Mutating a minibinder against a pyridoxamine 5'-phosphate oxidase family protein

The target is a pyridoxamine 5'-phosphate oxidase Alr4036 family FMN-binding domain-containing protein from sordariomyceta, possibly a single domain of it.

Target sequence: MRSKDNAEDNGWSWSREVTAHFGNLSSVMRGSFRNPPPGTPVTDPATPVGPGLGLGQTVDDLDDPVARANFRVVVIVPTEVDQADLSDPKRARRWLYVYRGGASHKPKPALPGGEVIGEWEKVEVWP

The site is a long stretch of mostly β-strand, flanked by helices and loops, and the binder is a 63-residue miniprotein.

Starting design: MKVILDLSDGGQLWRPRADIDEDALAYPYEILALLPDGSTVIIFPDGSAQIADSPDEASLRRA

The predicted pose of the binder on its target:
């Protein structure tokens, strides 16, 4: 869905979006992406070894080529969502959302008590 | 695809269920899940999470 309008005149791109998310990490967390993968033995001859690798390494350059090659954003576009509201523990509430868009056009809900909101059906369920 | 995310922000939890092939990722990763109300759940590589303001469906096509 989002990719249909990418490359707008405002300069948006997935590359810039990922850069922003990388920038939201702490400098120490960004530095961990320059380390070998977690769990790699320290004496693995295929990995760099040196002072400052591992704990305490920082990255401030959001375009650092090593760290950026290892940082990934997994984008989830769900078709079902299960929401629980526990903000009042004496009044827990729960809703299921089911995506109904695309080839399935339903003018009324398919589930008891459901409400159609845009391309979704939302139904309150017992927690 | 079904997405389950556990979000505890102000006492609310979101549990979209998802299949993620974690064996394909050697490093921790960030999850960005698009919710029905146009908001976005962000799960950072350290496991912490937040709900971010995001554009409605029309704005998501632009972003």
């Amino acid at each position: 869905m989002r990719s249909k309008d990418n490359a707008e005149d405002n300069g948006w791109s997935w590359s810039r979006e990922v850069t922003a998310h990388f920038g939201n990490l702490s400098s120490v967390m960004r530095g961990s992406f320059r380390n070998p993968p977690p769990g790699t033995p320290v004496t693995d001859p295929a990995t760099p070894v040196g002072p400052g690798l591992g704990l305490g390494q920082t990255v401030d350059d959001l375009d650092d080529p090593v760290a950026r090659a290892n940082f990934r954003v997994v984008v989830i576009v769900p078709t079902e969502v299960d929401q629980a509201d526990l903000s009042d523990p004496k009044r827990a509430r729960r809703w299921l959302y089911v995506y109904r868009g695309g080839a399935s056009h339903k003018p009324k809900p398919a589930l008891p008590g459901g409400e159609v909101i845009g391309e979704w059906e939302k139904v309150e369920v017992w927690p | 695809m079904k997405v389950i995310l556990d979000l505890s922000d102000g006492g609310q939890l979101w549990r979209p269920r998802a299949d993620i092939d974690e064996d394909a990722l050697a490093y921790p990763y960030e999850i960005l899940a698009l919710l029905p109300d146009g908001s976005t759940v962000i799960i950072f590589p350290d496991g912490s999470a937040q709900i971010a303001d995001s554009p409605d469906e029309a704005s998501l096509r632009r972003a």

At the outset, the binder's third strand pairs with the backbone of target R72, V74 and I76, while its first and second strands pair farther along, between target T79 and A84. Binder Y27 sits against the target's proline-rich loop. Nothing here has been assayed: the structures and all effects on binding are computed predictions. Each variant is built from, and compared with, the best design so far, called the reference.

1. When P16V, Y29P and E30V are introduced into the starting design, predicted binding improves. On the third strand, V30 gives up the glutamate's hydrogen bond to target H21 but keeps the packing on H21 and F71 and adds V73, plausibly a better match for a largely nonpolar patch. Binder P29 covers target R72 and V74 as the tyrosine did. On the second strand, V16 packs against target P78, and as the pose shifts, binder R17 gains backbone bonding to target T79. No mutation can be credited alone, and all three enter the new reference.

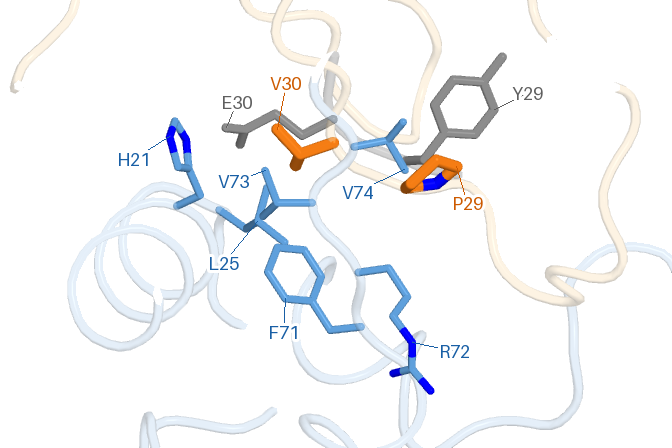
E30V and Y29P beside target H21, L25 and F71 to V74, with old side chains gray, new ones orange and target residues blue. Only one of the repeated predictions is pictured each time, with dashes for its possible hydrogen bonds; the text follows the consensus of the predictions, so the two can differ.

2. For binding to the target, G11R and L32V are predicted to be inconsequential. In its loop, R11 keeps the backbone bonds to target L86 and S87 and adds packing on S87. The shorter V32 no longer reaches target H21 or V73, but retains V75 and the strand pairing, which may be what matters at this position. The reference is unchanged.

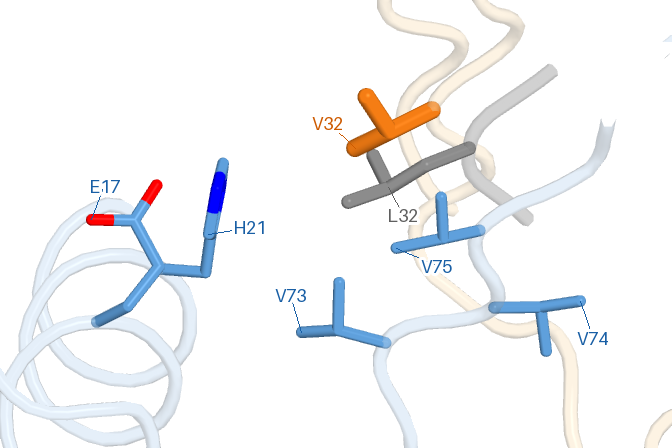
L32V with target E17, H21, V73, V74 and V75.

3. R15T and F44M appear to have no effect on modelled binding. Binder position 15 bonds to target D82 through its backbone, which threonine supplies as well as arginine does. On the fourth strand, either residue at 44 only grazes target N24 and L25. Neither mutation is kept.

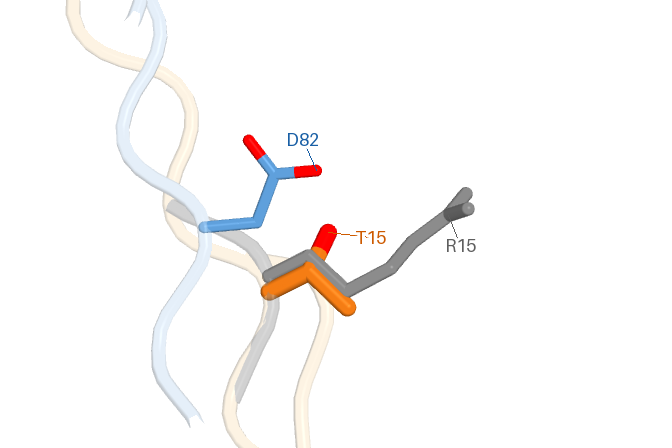
R15T opposite target D82.

4. With I31T and L34A in the reference, predicted binding holds steady. On the third strand, T31 still lies against target I76 and also meets V74. A34 loses the leucine's packing on target V75 but keeps its backbone bond to I76, suggesting that bulk here is dispensable. The reference stands.

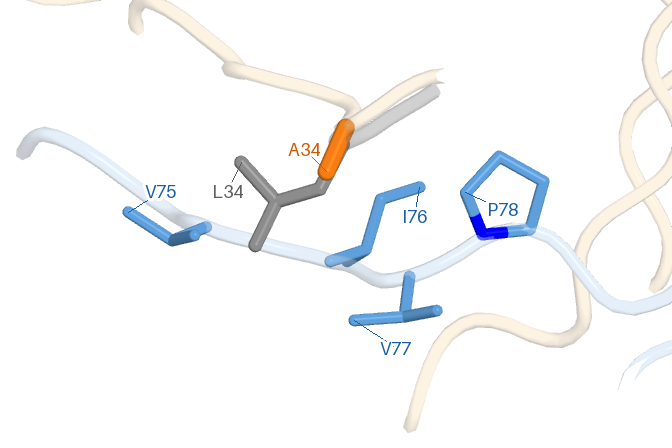
L34A alongside target V75 to P78.

5. Q12N and V30F are predicted to be harmful to binding. The shorter N12 keeps a hydrogen bond to target Q83 but loses the one to D85. F30 touches the same residues as valine, yet binder I42 comes off target H21 and binder P45 off target F33, perhaps because the ring crowds its neighbours. Either mutation could be responsible, and both are dropped.

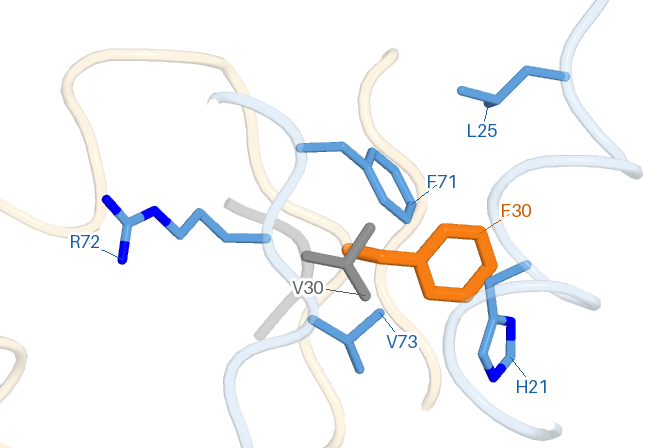
V30F among target H21, L25, F71, R72 and V73.

6. V16H, P45M and R62K appear to impair computed binding. H16 loses the valine's hold on target P78, and neighbouring R17 loses its backbone bonds to target T79 and E80. M45 meets target L25, M29 and F33 just as proline did, and helix position 62 has no lasting contact either way. A loosened second strand is therefore the likeliest explanation, and the reference stays.

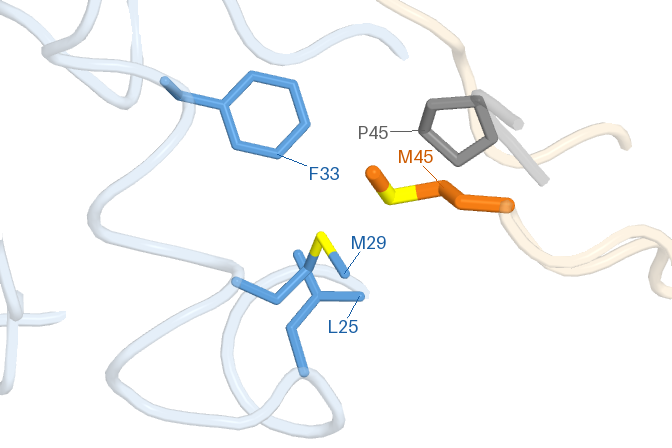
P45M with target L25, M29 and F33.

7. When V16T, L35F and R62P are introduced, predicted binding declines. Locally things look reasonable: T16 keeps target P78 and bonds to the E80 backbone, F35 rests on target V81 where leucine only brushed it, and position 62 remains out of steady contact. But binder R17 again loses its backbone bonds to target T79 and E80, which may outweigh those gains. None of the mutations is retained.

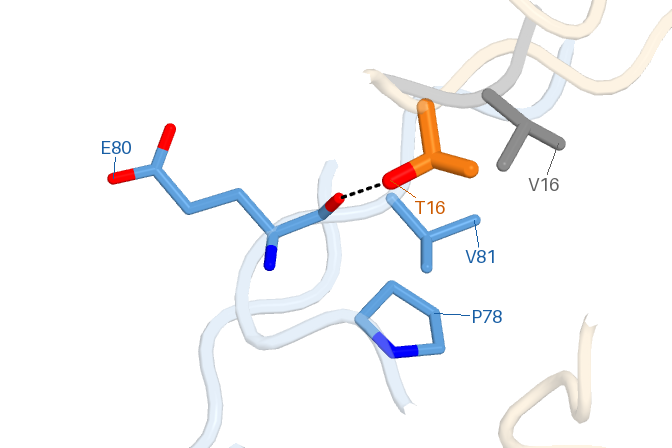
V16T near target P78, E80 and V81.

8. For predicted binding, W14F and A26R are beneficial. On the second strand, F14 stays on target Q83 but gives up V81, while R26, in a loop, only skims the target P37 that alanine packed against. Elsewhere, binder A18 gains target I76, and binder P28 takes over from P45 on target F33. The mutated residues' own contacts do not explain the gain. Both go forward into the reference.

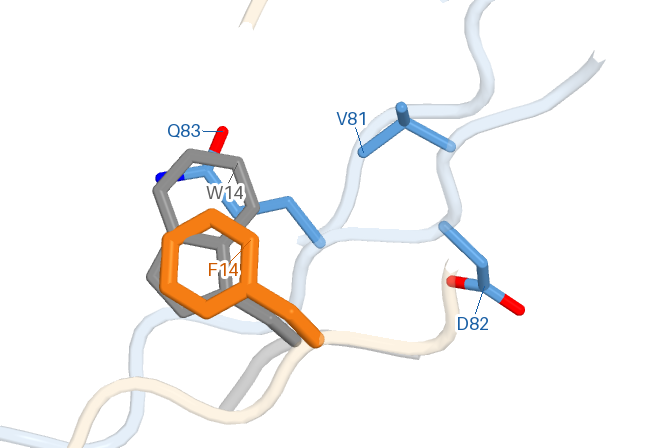
W14F beside target V81, D82 and Q83.

9. G11R, L13A and L34P appear to leave modelled binding about where it was. R11 and A13 preserve their backbone bonds, although A13 loses packing on target L86. P34 still touches target V75 but, lacking an amide hydrogen, forfeits the backbone bond to I76. Binder Q12 also loses some contact, while binder S59 gains a hydrogen bond to target E17, possibly in compensation. The reference is unchanged.

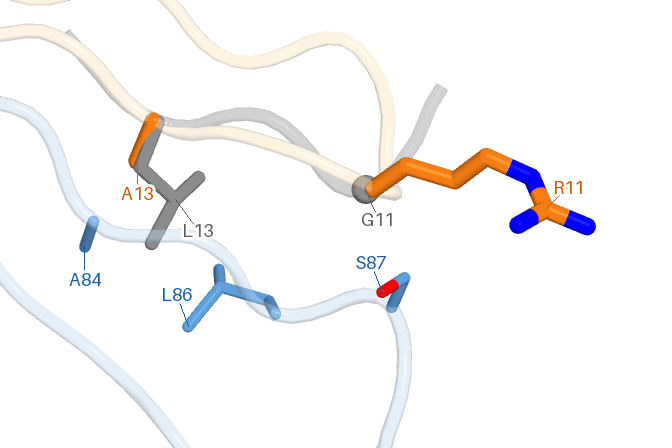
G11R and L13A with target A84, L86 and S87.

10. Once G10R and P36R are introduced, predicted binding falls steeply. In the reference, binder G10 hardly reaches target S87, whereas binder P36 nestles against target V81, Y97 and W120. A long, charged arginine may suit that hydrophobic patch poorly, and replacing glycine may strain the other loop. The variant cannot be placed reliably on the target, so both ideas remain conjecture, and it is discarded.

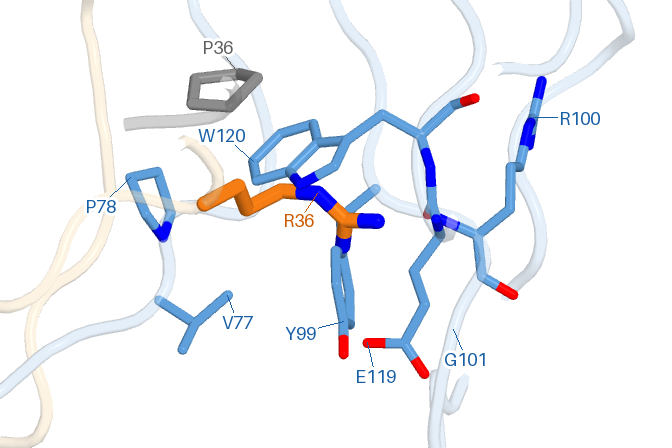
P36R laid onto the earlier design's pose, with target V77, P78, Y99, R100, G101, E119 and W120.

11. G10Y, R26F and D56N are computed to be very harmful to binding. All three positions touch the target only lightly in the reference, at S87, the P37 and P38 pair, and W12 respectively. Again no dependable pose emerges, so there are no new contacts to read. The change shared with the previous variant is loss of binder G10, hinting that this loop needs glycine's backbone freedom, though neither variant isolates it. The reference stands.

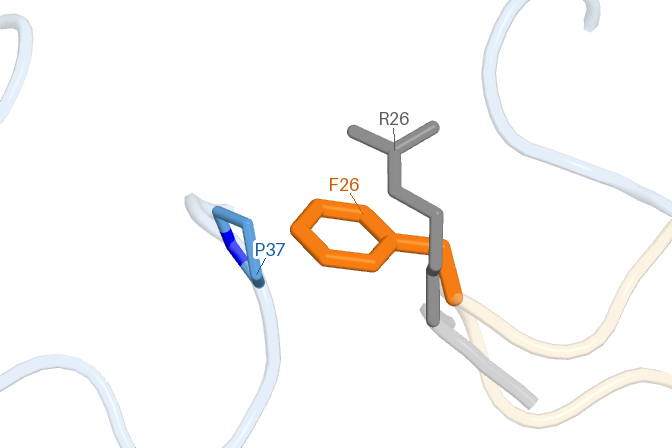
R26F with target P37.

12. R26E, L32I and P36V appear to impair predicted binding severely. E26 packs against target P37, and I32 adds target H21 while keeping its strand pairing. Binder V36 holds target Y97 and W120 but loses V81. Such modest changes hardly account for so large a drop; proline's rigidity at the end of the third strand, or the charge reversal at 26, could be involved. The mutations are dropped.

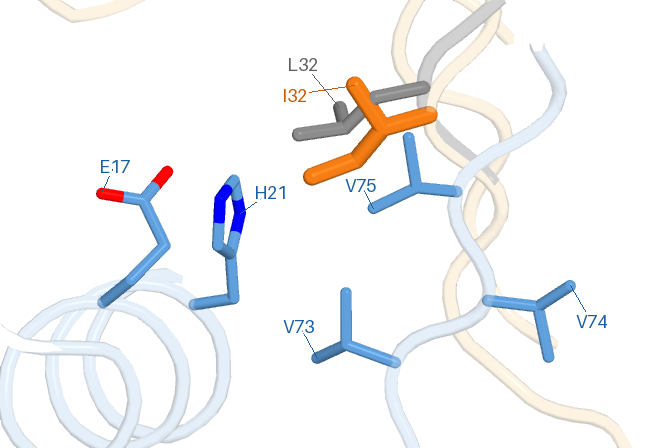
L32I among target E17, H21, V73, V74 and V75.

13. When L5N, F14S and V30S enter the reference, expected binding declines sharply. On the first strand, N5 loses a glancing contact with target I76, and on the second, S14 leaves target Q83. S30 keeps its contacts and hydrogen-bonds to target H21, but binder G11 and R15 lose backbone bonds to target L86 and D82. Making three hydrophobic strand residues polar plausibly unsettles the sheet, and none is kept.

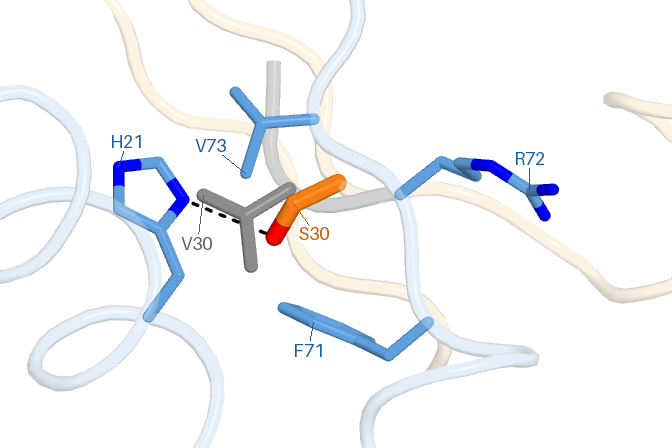
V30S with target H21, F71, R72 and V73.

14. For binding to the target, L5I, L32V and I43V are predicted to be beneficial. Neither I5 nor V43 contacts the target steadily, and V32 loses target V73 while keeping V75 and its backbone pairing. The gains lie elsewhere: binder D23 and D56 form salt bridges with target R72 and R2, and binder S59 settles against target E17. These β-branched residues favour strands and may subtly reseat the binder, but L32V gave no gain alongside G11R in variant 2, so the credit belongs to the set. All three are carried forward.

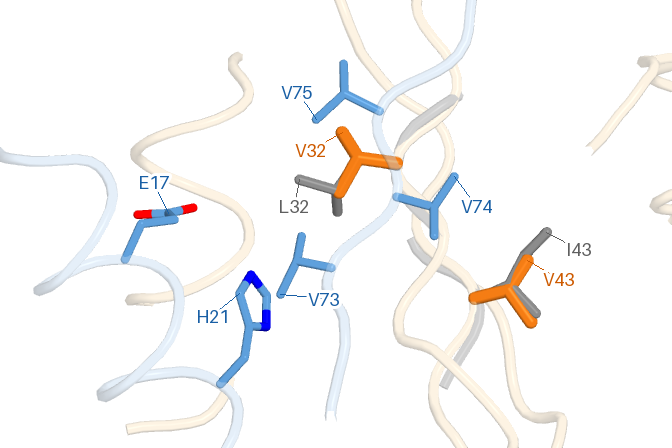
L32V and I43V with target E17, H21, V73, V74 and V75.

15. L34A and A63S appear to make no difference to computed binding. As in variant 4, A34 gives up target V75 and keeps the backbone bond to I76. At the binder's C-terminus, S63 just brushes target N24, where alanine had no steady contact. The salt bridge from binder D56 to target R2 disappears, suggesting that it is not essential. The reference stays.

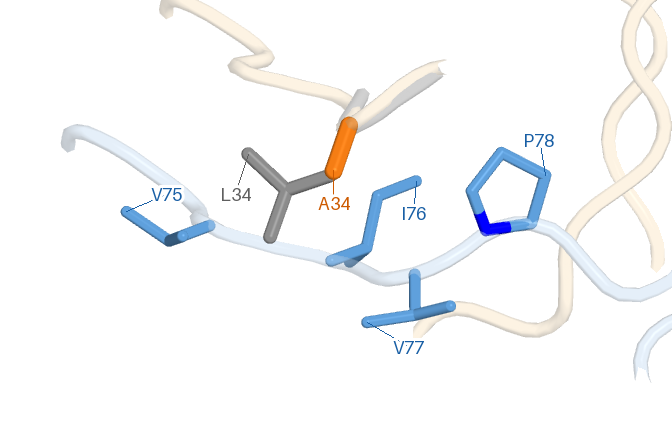
L34A next to target V75, I76, V77 and P78.

16. With Q12E, L34I and L35P introduced, predicted binding drops greatly. E12 keeps its hydrogen bond to target Q83 but loses that to D85, placing a negative charge beside the aspartate. I34 preserves leucine's contacts, while P35 shifts from target V81 to P78 and may distort the third strand. Binder R17 once more loses its backbone bonds to target T79 and E80. Repulsion and lost pairing could both contribute, and the variant is set aside.

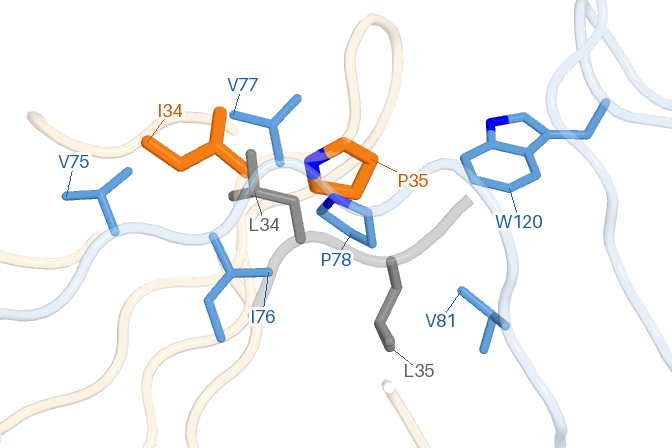
L34I and L35P with target V75 to P78, V81 and W120.

The best design overall is variant 14, predicted to bind far better than the start and with a confidently modelled interface. It carries L5I, W14F, P16V, A26R, Y29P, E30V, L32V and I43V.

Final design: MKVIIDLSDGGQLFRVRADIDEDALRYPPVIVALLPDGSTVIVFPDGSAQIADSPDEASLRRA

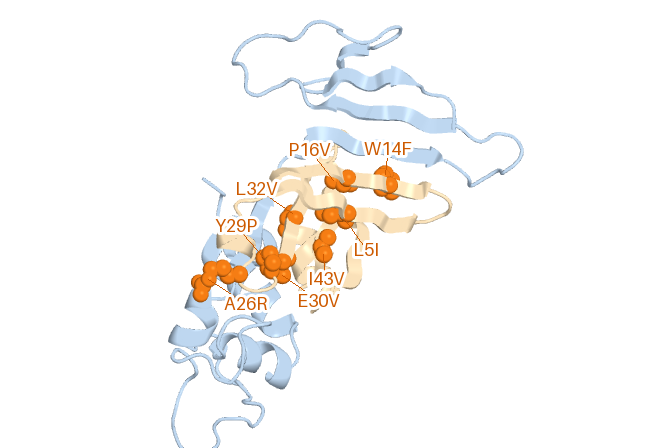
The whole final complex, with the target pale blue, the binder pale orange and side chains that differ from the start as orange spheres.

Against this target, the predictions favor extended backbone pairing: binder 30, 32 and 34 along target R72 to I76, and binder 11, 13, 15 and 17 along target S87 back to T79. The bonds from binder R17 to target T79 and E80 deserve particular care, since every variant that loses them fares worse. The favored binder side chains are valines at 16 and 30 for the nonpolar surfaces around target P78 and V73, a neutral glutamine at 12 that reaches target Q83 and D85, an aromatic residue at 14, and valine or leucine at 32. Binder Y27 against the target's proline-rich loop and binder P36 against target Y97 and W120 flank the paired strands, although Y27 is never varied. Binder positions 11, 13, 15, 31 and 34 tolerate the substitutions tried.

Bearing in mind that every variant combines mutations, the predictions argue against replacing binder G10 or P36, and against an acid at 12, polar residues at 16, phenylalanine at 30, proline at 35, or several small polar residues in place of the strands' hydrophobic ones.